# Antibody Fv variants against ThiS

The target was the thiamine biosynthesis protein ThiS from Bacteroidota.

Target sequence: MTITLKYFGLIADITNTNEELYSLEKSDFTTNDLIKELNKRYIGLQNISFAIAVNKSITTTAINLNNNDIIALLPPFAGG

Starting Fv, with VH and VL each numbered sequentially: VH: QITLKESGPTLVKPTQTLTLTCTFSGFPLNSISMVVSWIRQPPGKALEWLASINGRDIKSYNPSLKSRLTVTKDTSKNQVVLTMTNMDPVDTATYYCARERLKGIAYWGQGTLVTVSS VL: DIQMTQSPSSLSTSVGDRVTITCRASQDVYKDVAWYQQKPGKAPKLLIYDANKLQSGVASRFSGSGSGTDFTFTISSLQPEDVATYFCQQDLEYPYTFGQGTKLEIK

Folding the sequences together gives this model.
Amino acid sequence: MTITLKYFGLIADITNTNEELYSLEKSDFTTNDLIKELNKRYIGLQNISFAIAVNKSITTTAINLNNNDIIALLPPFAGG
Amino acid sequence: QITLKESGPTLVKPTQTLTLTCTFSGFPLNSISMVVSWIRQPPGKALEWLASINGRDIKSYNPSLKSRLTVTKDTSKNQVVLTMTNMDPVDTATYYCARERLKGIAYWGQGTLVTVSS
Amino acid sequence: DIQMTQSPSSLSTSVGDRVTITCRASQDVYKDVAWYQQKPGKAPKLLIYDANKLQSGVASRFSGSGSGTDFTFTISSLQPEDVATYFCQQDLEYPYTFGQGTKLEIK
Repeated sequence: MTITLKYFGLIADITNTNEELYSLEKSDFTTNDLIKELNKRYIGLQNISFAIAVNKSITTTAINLNNNDIIALLPPFAGG
Repeated sequence: QITLKESGPTLVKPTQTLTLTCTFSGFPLNSISMVVSWIRQPPGKALEWLASINGRDIKSYNPSLKSRLTVTKDTSKNQVVLTMTNMDPVDTATYYCARERLKGIAYWGQGTLVTVSS
Repeated sequence: DIQMTQSPSSLSTSVGDRVTITCRASQDVYKDVAWYQQKPGKAPKLLIYDANKLQSGVASRFSGSGSGTDFTFTISSLQPEDVATYFCQQDLEYPYTFGQGTKLEIK
């Protein structure tokens, strides 16, 4: 399974890239699993709030990810 | 088929630097999801994680050993190299390289016993 | 660092018996626990990941349960080939840490 991670704003500054492929051999991979792995690999992410969109749809709950899903990590909106 | 194999000296004198090479095949080391790790096991004792490196060249080290460890990779040769400085007899252990999965460590090399003695 | 405390340190039982090994984490690790089998002179073999999920190619008599800090590994019916040392491991965060092992023998 391969998914595409897209990083926006401050998140891209922490990851030092705007986009990367993430390859998995496991079928039960969720958005919560992804967040835990990214926090492990990018320590700067542990201290910021961000939203997750799966195929352009924002999610607030853990959902299973599928092959070729596009996952956007979006910084929070601040007024202005 | 995924394989990993450790190579390097089996006997090292105290204060010397240990260099171990992990040669792997069956997966590319080219993304954050592709992670090779070094783990050791002293005879009769628990496994101890030493270091990990991924395809984006992000490295993590056991804090208790960080000053003594360096991990690097050469993706053109499918190799990961561990360097551990100032070896001591307490560092005698079997050293494994392994590939992490998201959950658990599913692929291990056979291990190489490194003995540190005068 | 997260400590993984495993119990018992050794166990001797009969073929066909149910075997239970426990592991306690020093802090909440959610379900991020794996269990390994290691035979003398061999590398560890992953049996269980994510606390309760069976690794591909592993016999169904092996199982795991738990979340948070308390985890259990079970062999439903011990077979002769199951003589080995078994380890728990947390994979929530670096440094990964392992239990000290349970040496399982057949009497």

All structures and binding effects described here were predicted, and none was measured.

## Step 1

VH took two swaps, R to F at position 56 and L to K at position 102, and predicted affinity was lower. VH R56 had formed a salt bridge with target E20 and hydrogen bonds to Y42 and the T15 backbone, which phenylalanine cannot replace. VH L102 had rested against target F29, D33 and E37. The variant could not be placed reliably, and the start remained the working design.

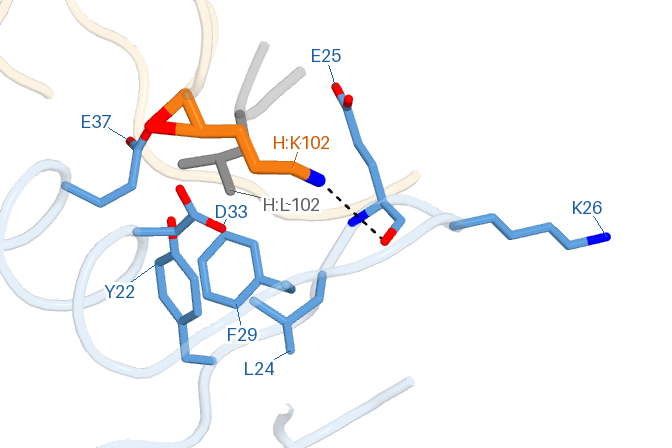
VH L to K at position 102 near target F29, D33 and E37, with the old side chain gray, the new one orange and target residues blue. Throughout, dashed lines are the polar contacts of just the one model drawn; some don't hold up in repeat predictions, and the text doesn't count them.

## Step 2

Swapping L to V at position 102 of VH and Y to N at position 94 of VL was expected to hurt. Both side chains became smaller, and VL lost a ring that had lain against target K40. Reduced packing was a possible cause, but there was no dependable model of the complex to check.

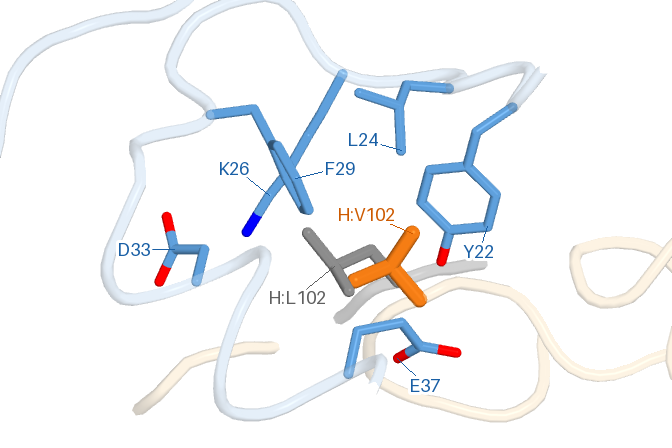
VH L to V at position 102, beside target F29, D33 and E37.

## Step 3

With S to T at position 33 and K to Q at position 103, both in VH, predicted affinity fell. VH S33 had fitted against target Y22 and hydrogen-bonded to the S23 backbone, while VH K103 had paired with target D33. Neutral glutamine cannot keep that salt bridge, though the new binding geometry was too uncertain to assign blame.

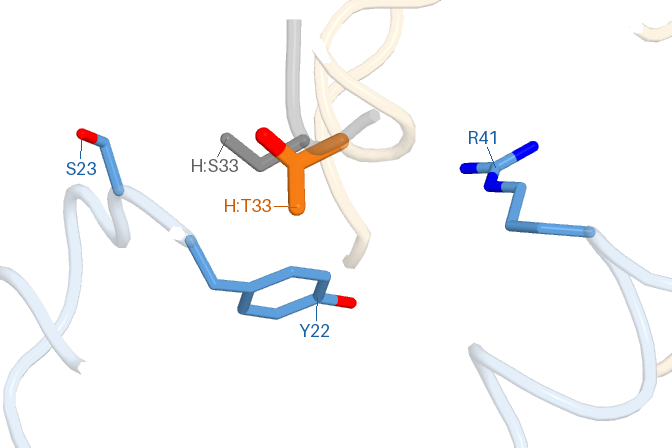
VH S to T at position 33, with target Y22, S23 and R41.

## Step 4

L to G at position 102 of VH, together with Y to D at position 30 of VL, gave much higher predicted affinity. In CDR-L1, Y30 had only grazed target K36, whereas the aspartate formed a salt bridge with it. VH G102 gave up the leucine's packing, keeping a faint contact with target E37. Nearby, VH R101 settled against target E25 and VL D32 against target K36, although VL D50 came close to the like-charged target D33.

The new charge pair, a less crowded CDR-H3 or both may have been responsible. Both swaps entered the working design.

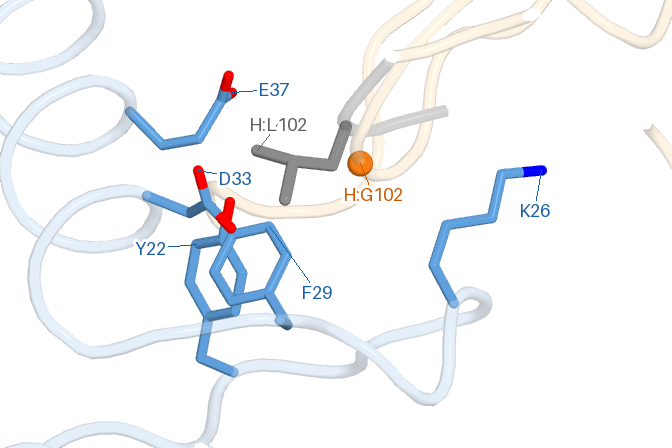
VH L to G at position 102, near target F29, D33 and E37.

## Step 5

Two VL swaps, D to G at position 50 and Y to H at position 94, were expected to hurt. Glycine removed the apparent repulsion with target D33 but made no lasting contact. VL H94 still leaned on target K40, without the tyrosine's hydrogen bond to target R41. Any electrostatic relief seemed outweighed, perhaps by the smaller ring or a looser CDR-L2.

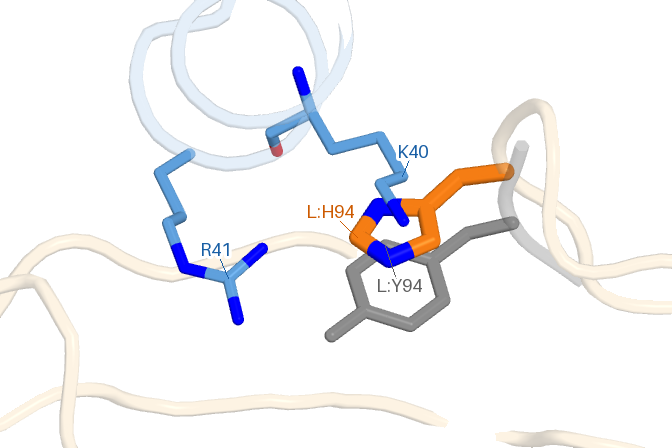
VL Y to H at position 94, beside target K40 and R41.

## Step 6

After I to V at position 58 of VH and K to H at position 53 of VL, predicted affinity was lower. The shorter valine lost the packing against target Y42 and merely brushed R41. Histidine, usually uncharged, offered target D28 a hydrogen bond in place of the lysine's packing and salt bridge. Either loss could have mattered.

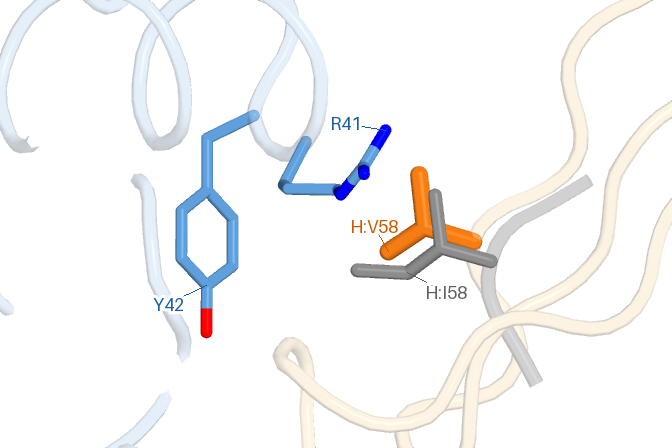
VH I to V at position 58, with target R41 and Y42.

## Step 7

Y to S at position 107 of VH and Y to T at position 49 of VL left predicted affinity about the same. VH lost a marginal contact with target E25. The VL framework position traded a light touch on target D28 for a hydrogen bond to K26. Neither ring appeared to contribute much at this stage, and the working design stayed as it was.

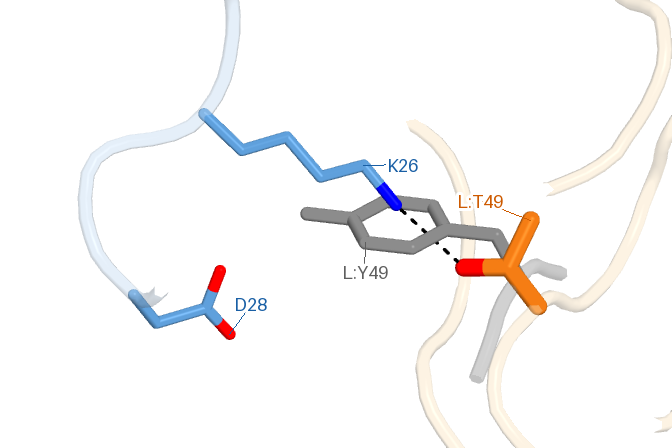
VL Y to T at position 49, near target K26 and D28.

## Step 8

In VH, S to A at position 33 plus R to K at position 56 was expected to hurt. Alanine stayed against target Y22 but had no hydroxyl for the S23 backbone. Lysine kept the positive charge yet hardly reached target E20, and the hydrogen bonds to target T15 and Y42 disappeared. This suggested that the site needed arginine's reach and branched hydrogen-bonding group.

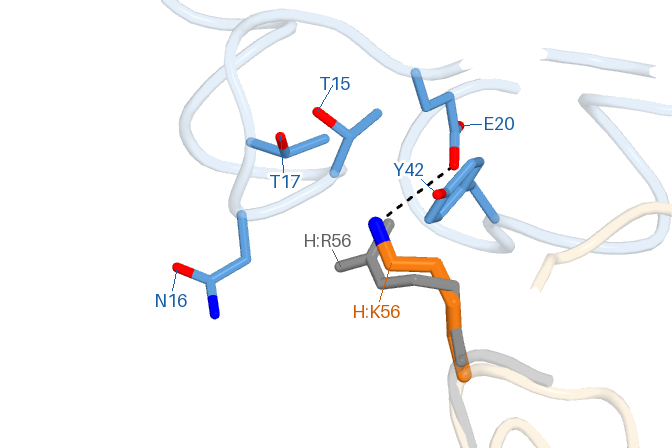
VH R to K at position 56, among target T15, E20 and Y42.

## Step 9

VL received D to W at position 91 and Y to E at position 94, which lowered predicted affinity. These CDR-L3 residues had held target K40 through a backbone hydrogen bond and ring packing, respectively. The Fv now sat differently, with VL W91 just skimming target R41 and VL E94 making no stable contact. Disturbing the grip on that lysine may have caused the shift.

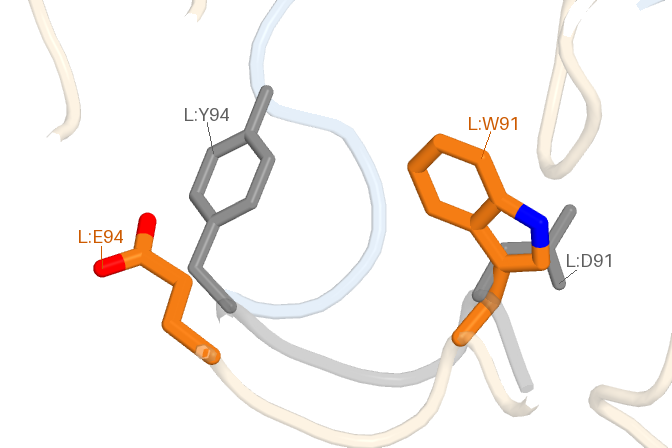
VL D to W at position 91 and Y to E at position 94, with the old binder overlaid on the new pose and no target residue close enough to draw.

## Step 10

Pairing G to D at position 102 of VH with D to S at position 32 of VL was expected to make little difference. VH D102 gained a salt bridge to target K26, hydrogen bonds to the E25 and K26 backbones and packing against F29, but sat near the negative charge of target E25. VL S32 lost the salt bridge to target K36, and both VH E100 and VL Y94 lost their bonds to target R41. Gains and losses seemed to cancel, and neither swap was kept.

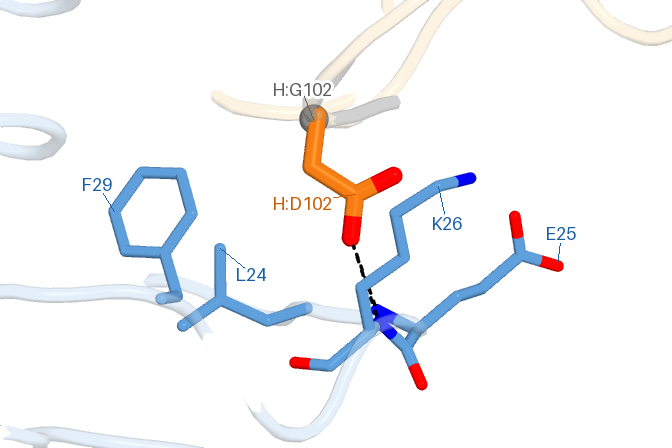
VH G to D at position 102, beside target E25, K26 and F29.

## Step 11

The VH swaps S to W at position 31 and V to D at position 35 made predicted affinity much lower. The original residues had only lightly touched target L21 and R41, respectively, so lost contacts explained little. Added bulk or a partly buried charge might have disrupted CDR-H1, but no trustworthy bound arrangement emerged.

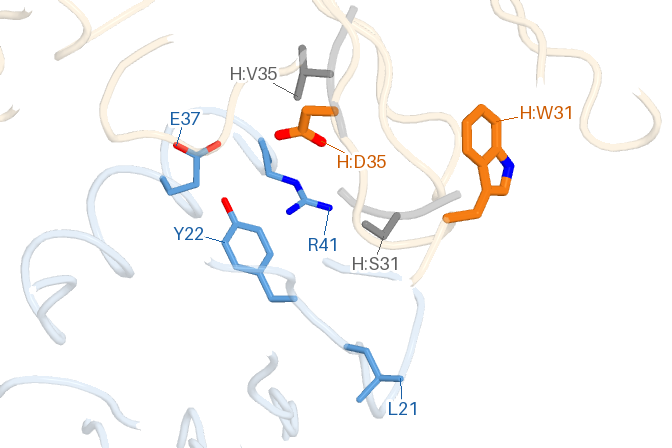
VH S to W at position 31 and V to D at position 35, with target L21, Y22, E37 and R41.

## Step 12

K to N at position 53 and Y to V at position 94, both in VL, were expected to hurt badly. They removed the charge that had paired with target D28 and the aromatic side chain that had engaged target K40 and R41. The complex could not be modelled with confidence, possibly because two separate anchors weakened at once.

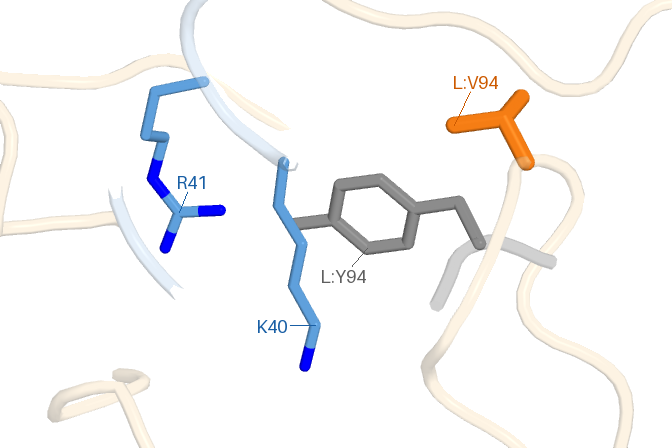
VL Y to V at position 94, near target K40 and R41.

## Step 13

When VH carried N to S at position 30 and S to T at position 33, predicted affinity dropped sharply. Position 30 had no persistent target contact before or after. VH T33 still met target Y22 but lost both packing and hydrogen bonding with S23. Threonine's extra methyl may have displaced its hydroxyl, although an indirect effect of the other swap remained possible.

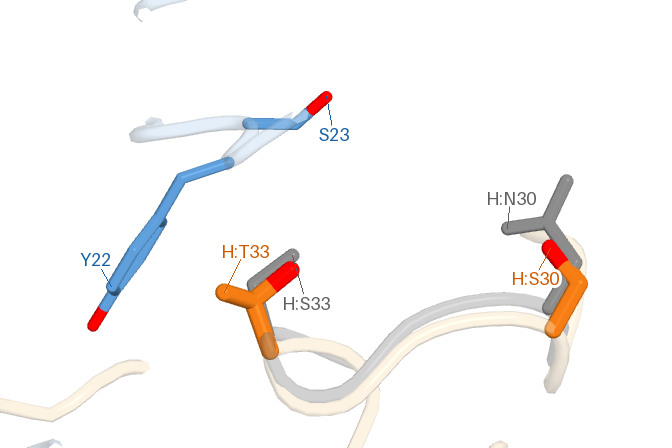
VH N to S at position 30 and S to T at position 33, with target Y22 and S23.

## Step 14

In VL, D to Y at position 32 and Q to E at position 55 were expected to help greatly. The tyrosine gave up a salt bridge to target K36 but still packed against it, and added a hydrogen bond to target D33. Glutamate formed a salt bridge with target K26, where glutamine had made no regular contact.

VH R101 also packed against target K26 despite their like charges. There were apparent costs: VL D30 lost its bridge to target K36, VL Y94 and VH E100 lost their bonds to target R41, and VH E100 approached the acidic target E37. The new contacts presumably outweighed these, and both swaps joined the working design.

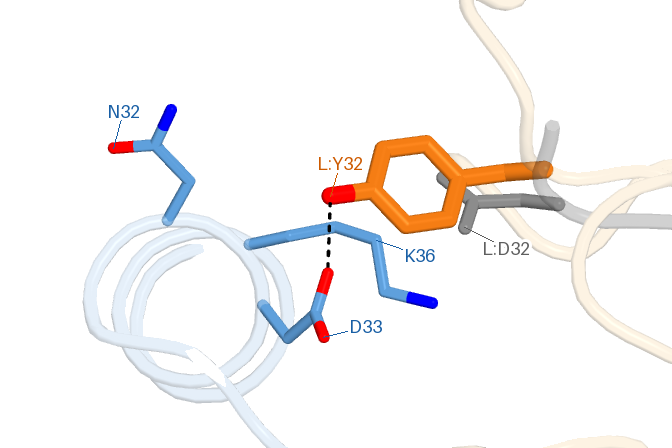
VL D to Y at position 32, beside target N32, D33 and K36.

## Step 15

I to T at position 32 and K to W at position 103, both in VH, gave lower predicted affinity. VH I32 had nestled among target E20, Y22, R41 and Y42. Threonine hydrogen-bonded to E20 and Y42 but lost the Y22 packing and the backbone bond with R41. Tryptophan lay against target E25, K26 and F29 without the salt bridge to D33.

VH R56 also lost its bridge to target E20, and a new one between VL D50 and target K26 apparently did not compensate. The swaps were left out.

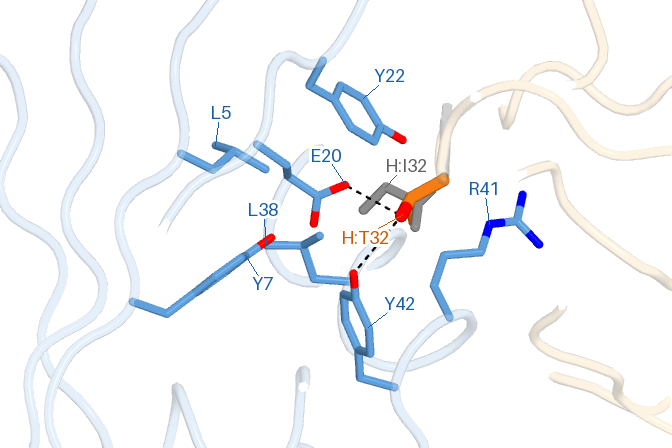
VH I to T at position 32, among target E20, Y22, R41 and Y42.

## The final design and what ThiS favored

The highest-ranked variant came from step 14, with predicted affinity far above the start. It carried L to G at position 102 in VH, and Y to D at position 30, D to Y at position 32 and Q to E at position 55 in VL.

Final sequence: VH: QITLKESGPTLVKPTQTLTLTCTFSGFPLNSISMVVSWIRQPPGKALEWLASINGRDIKSYNPSLKSRLTVTKDTSKNQVVLTMTNMDPVDTATYYCARERGKGIAYWGQGTLVTVSS VL: DIQMTQSPSSLSTSVGDRVTITCRASQDVDKYVAWYQQKPGKAPKLLIYDANKLESGVASRFSGSGSGTDFTFTISSLQPEDVATYFCQQDLEYPYTFGQGTKLEIK

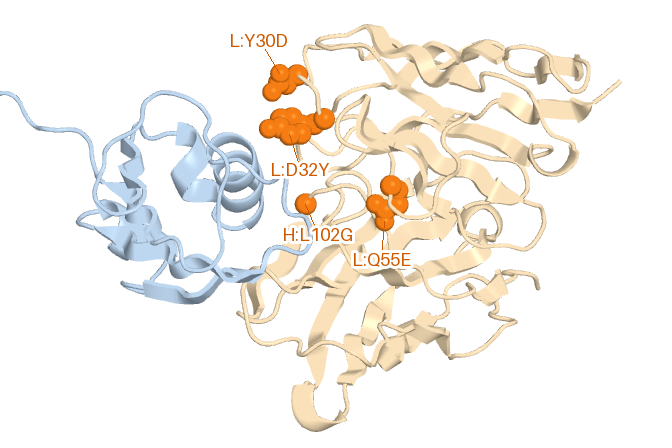
The whole final complex, with the target pale blue, the binder pale orange and side chains that differ from the start as orange spheres.

Because swaps always came in pairs, preferences at single positions remained inferences. In VH, the predictions favored hydrophobic I32 and I58 against the patch around target Y42, a small hydroxyl at position 33 for the target S23 backbone, and arginine at 56 for target E20. In CDR-H3, positive R99 and K103 met target E25 and D33, alongside glycine at 102.

In VL, they favored tyrosine at 32 against target D33 and K36, an acid at 55 facing target K26, and D91, Y94 and Y96 around target K40. VL D30 belonged to a favorable pair, but its salt bridge did not persist.

The predictions argued against replacing VH S33, R56 or K103, or VL K53 or Y94, since every variant that did so ranked lower, even with a similar side chain. They also disfavored combining added bulk and charge at VH positions 31 and 35.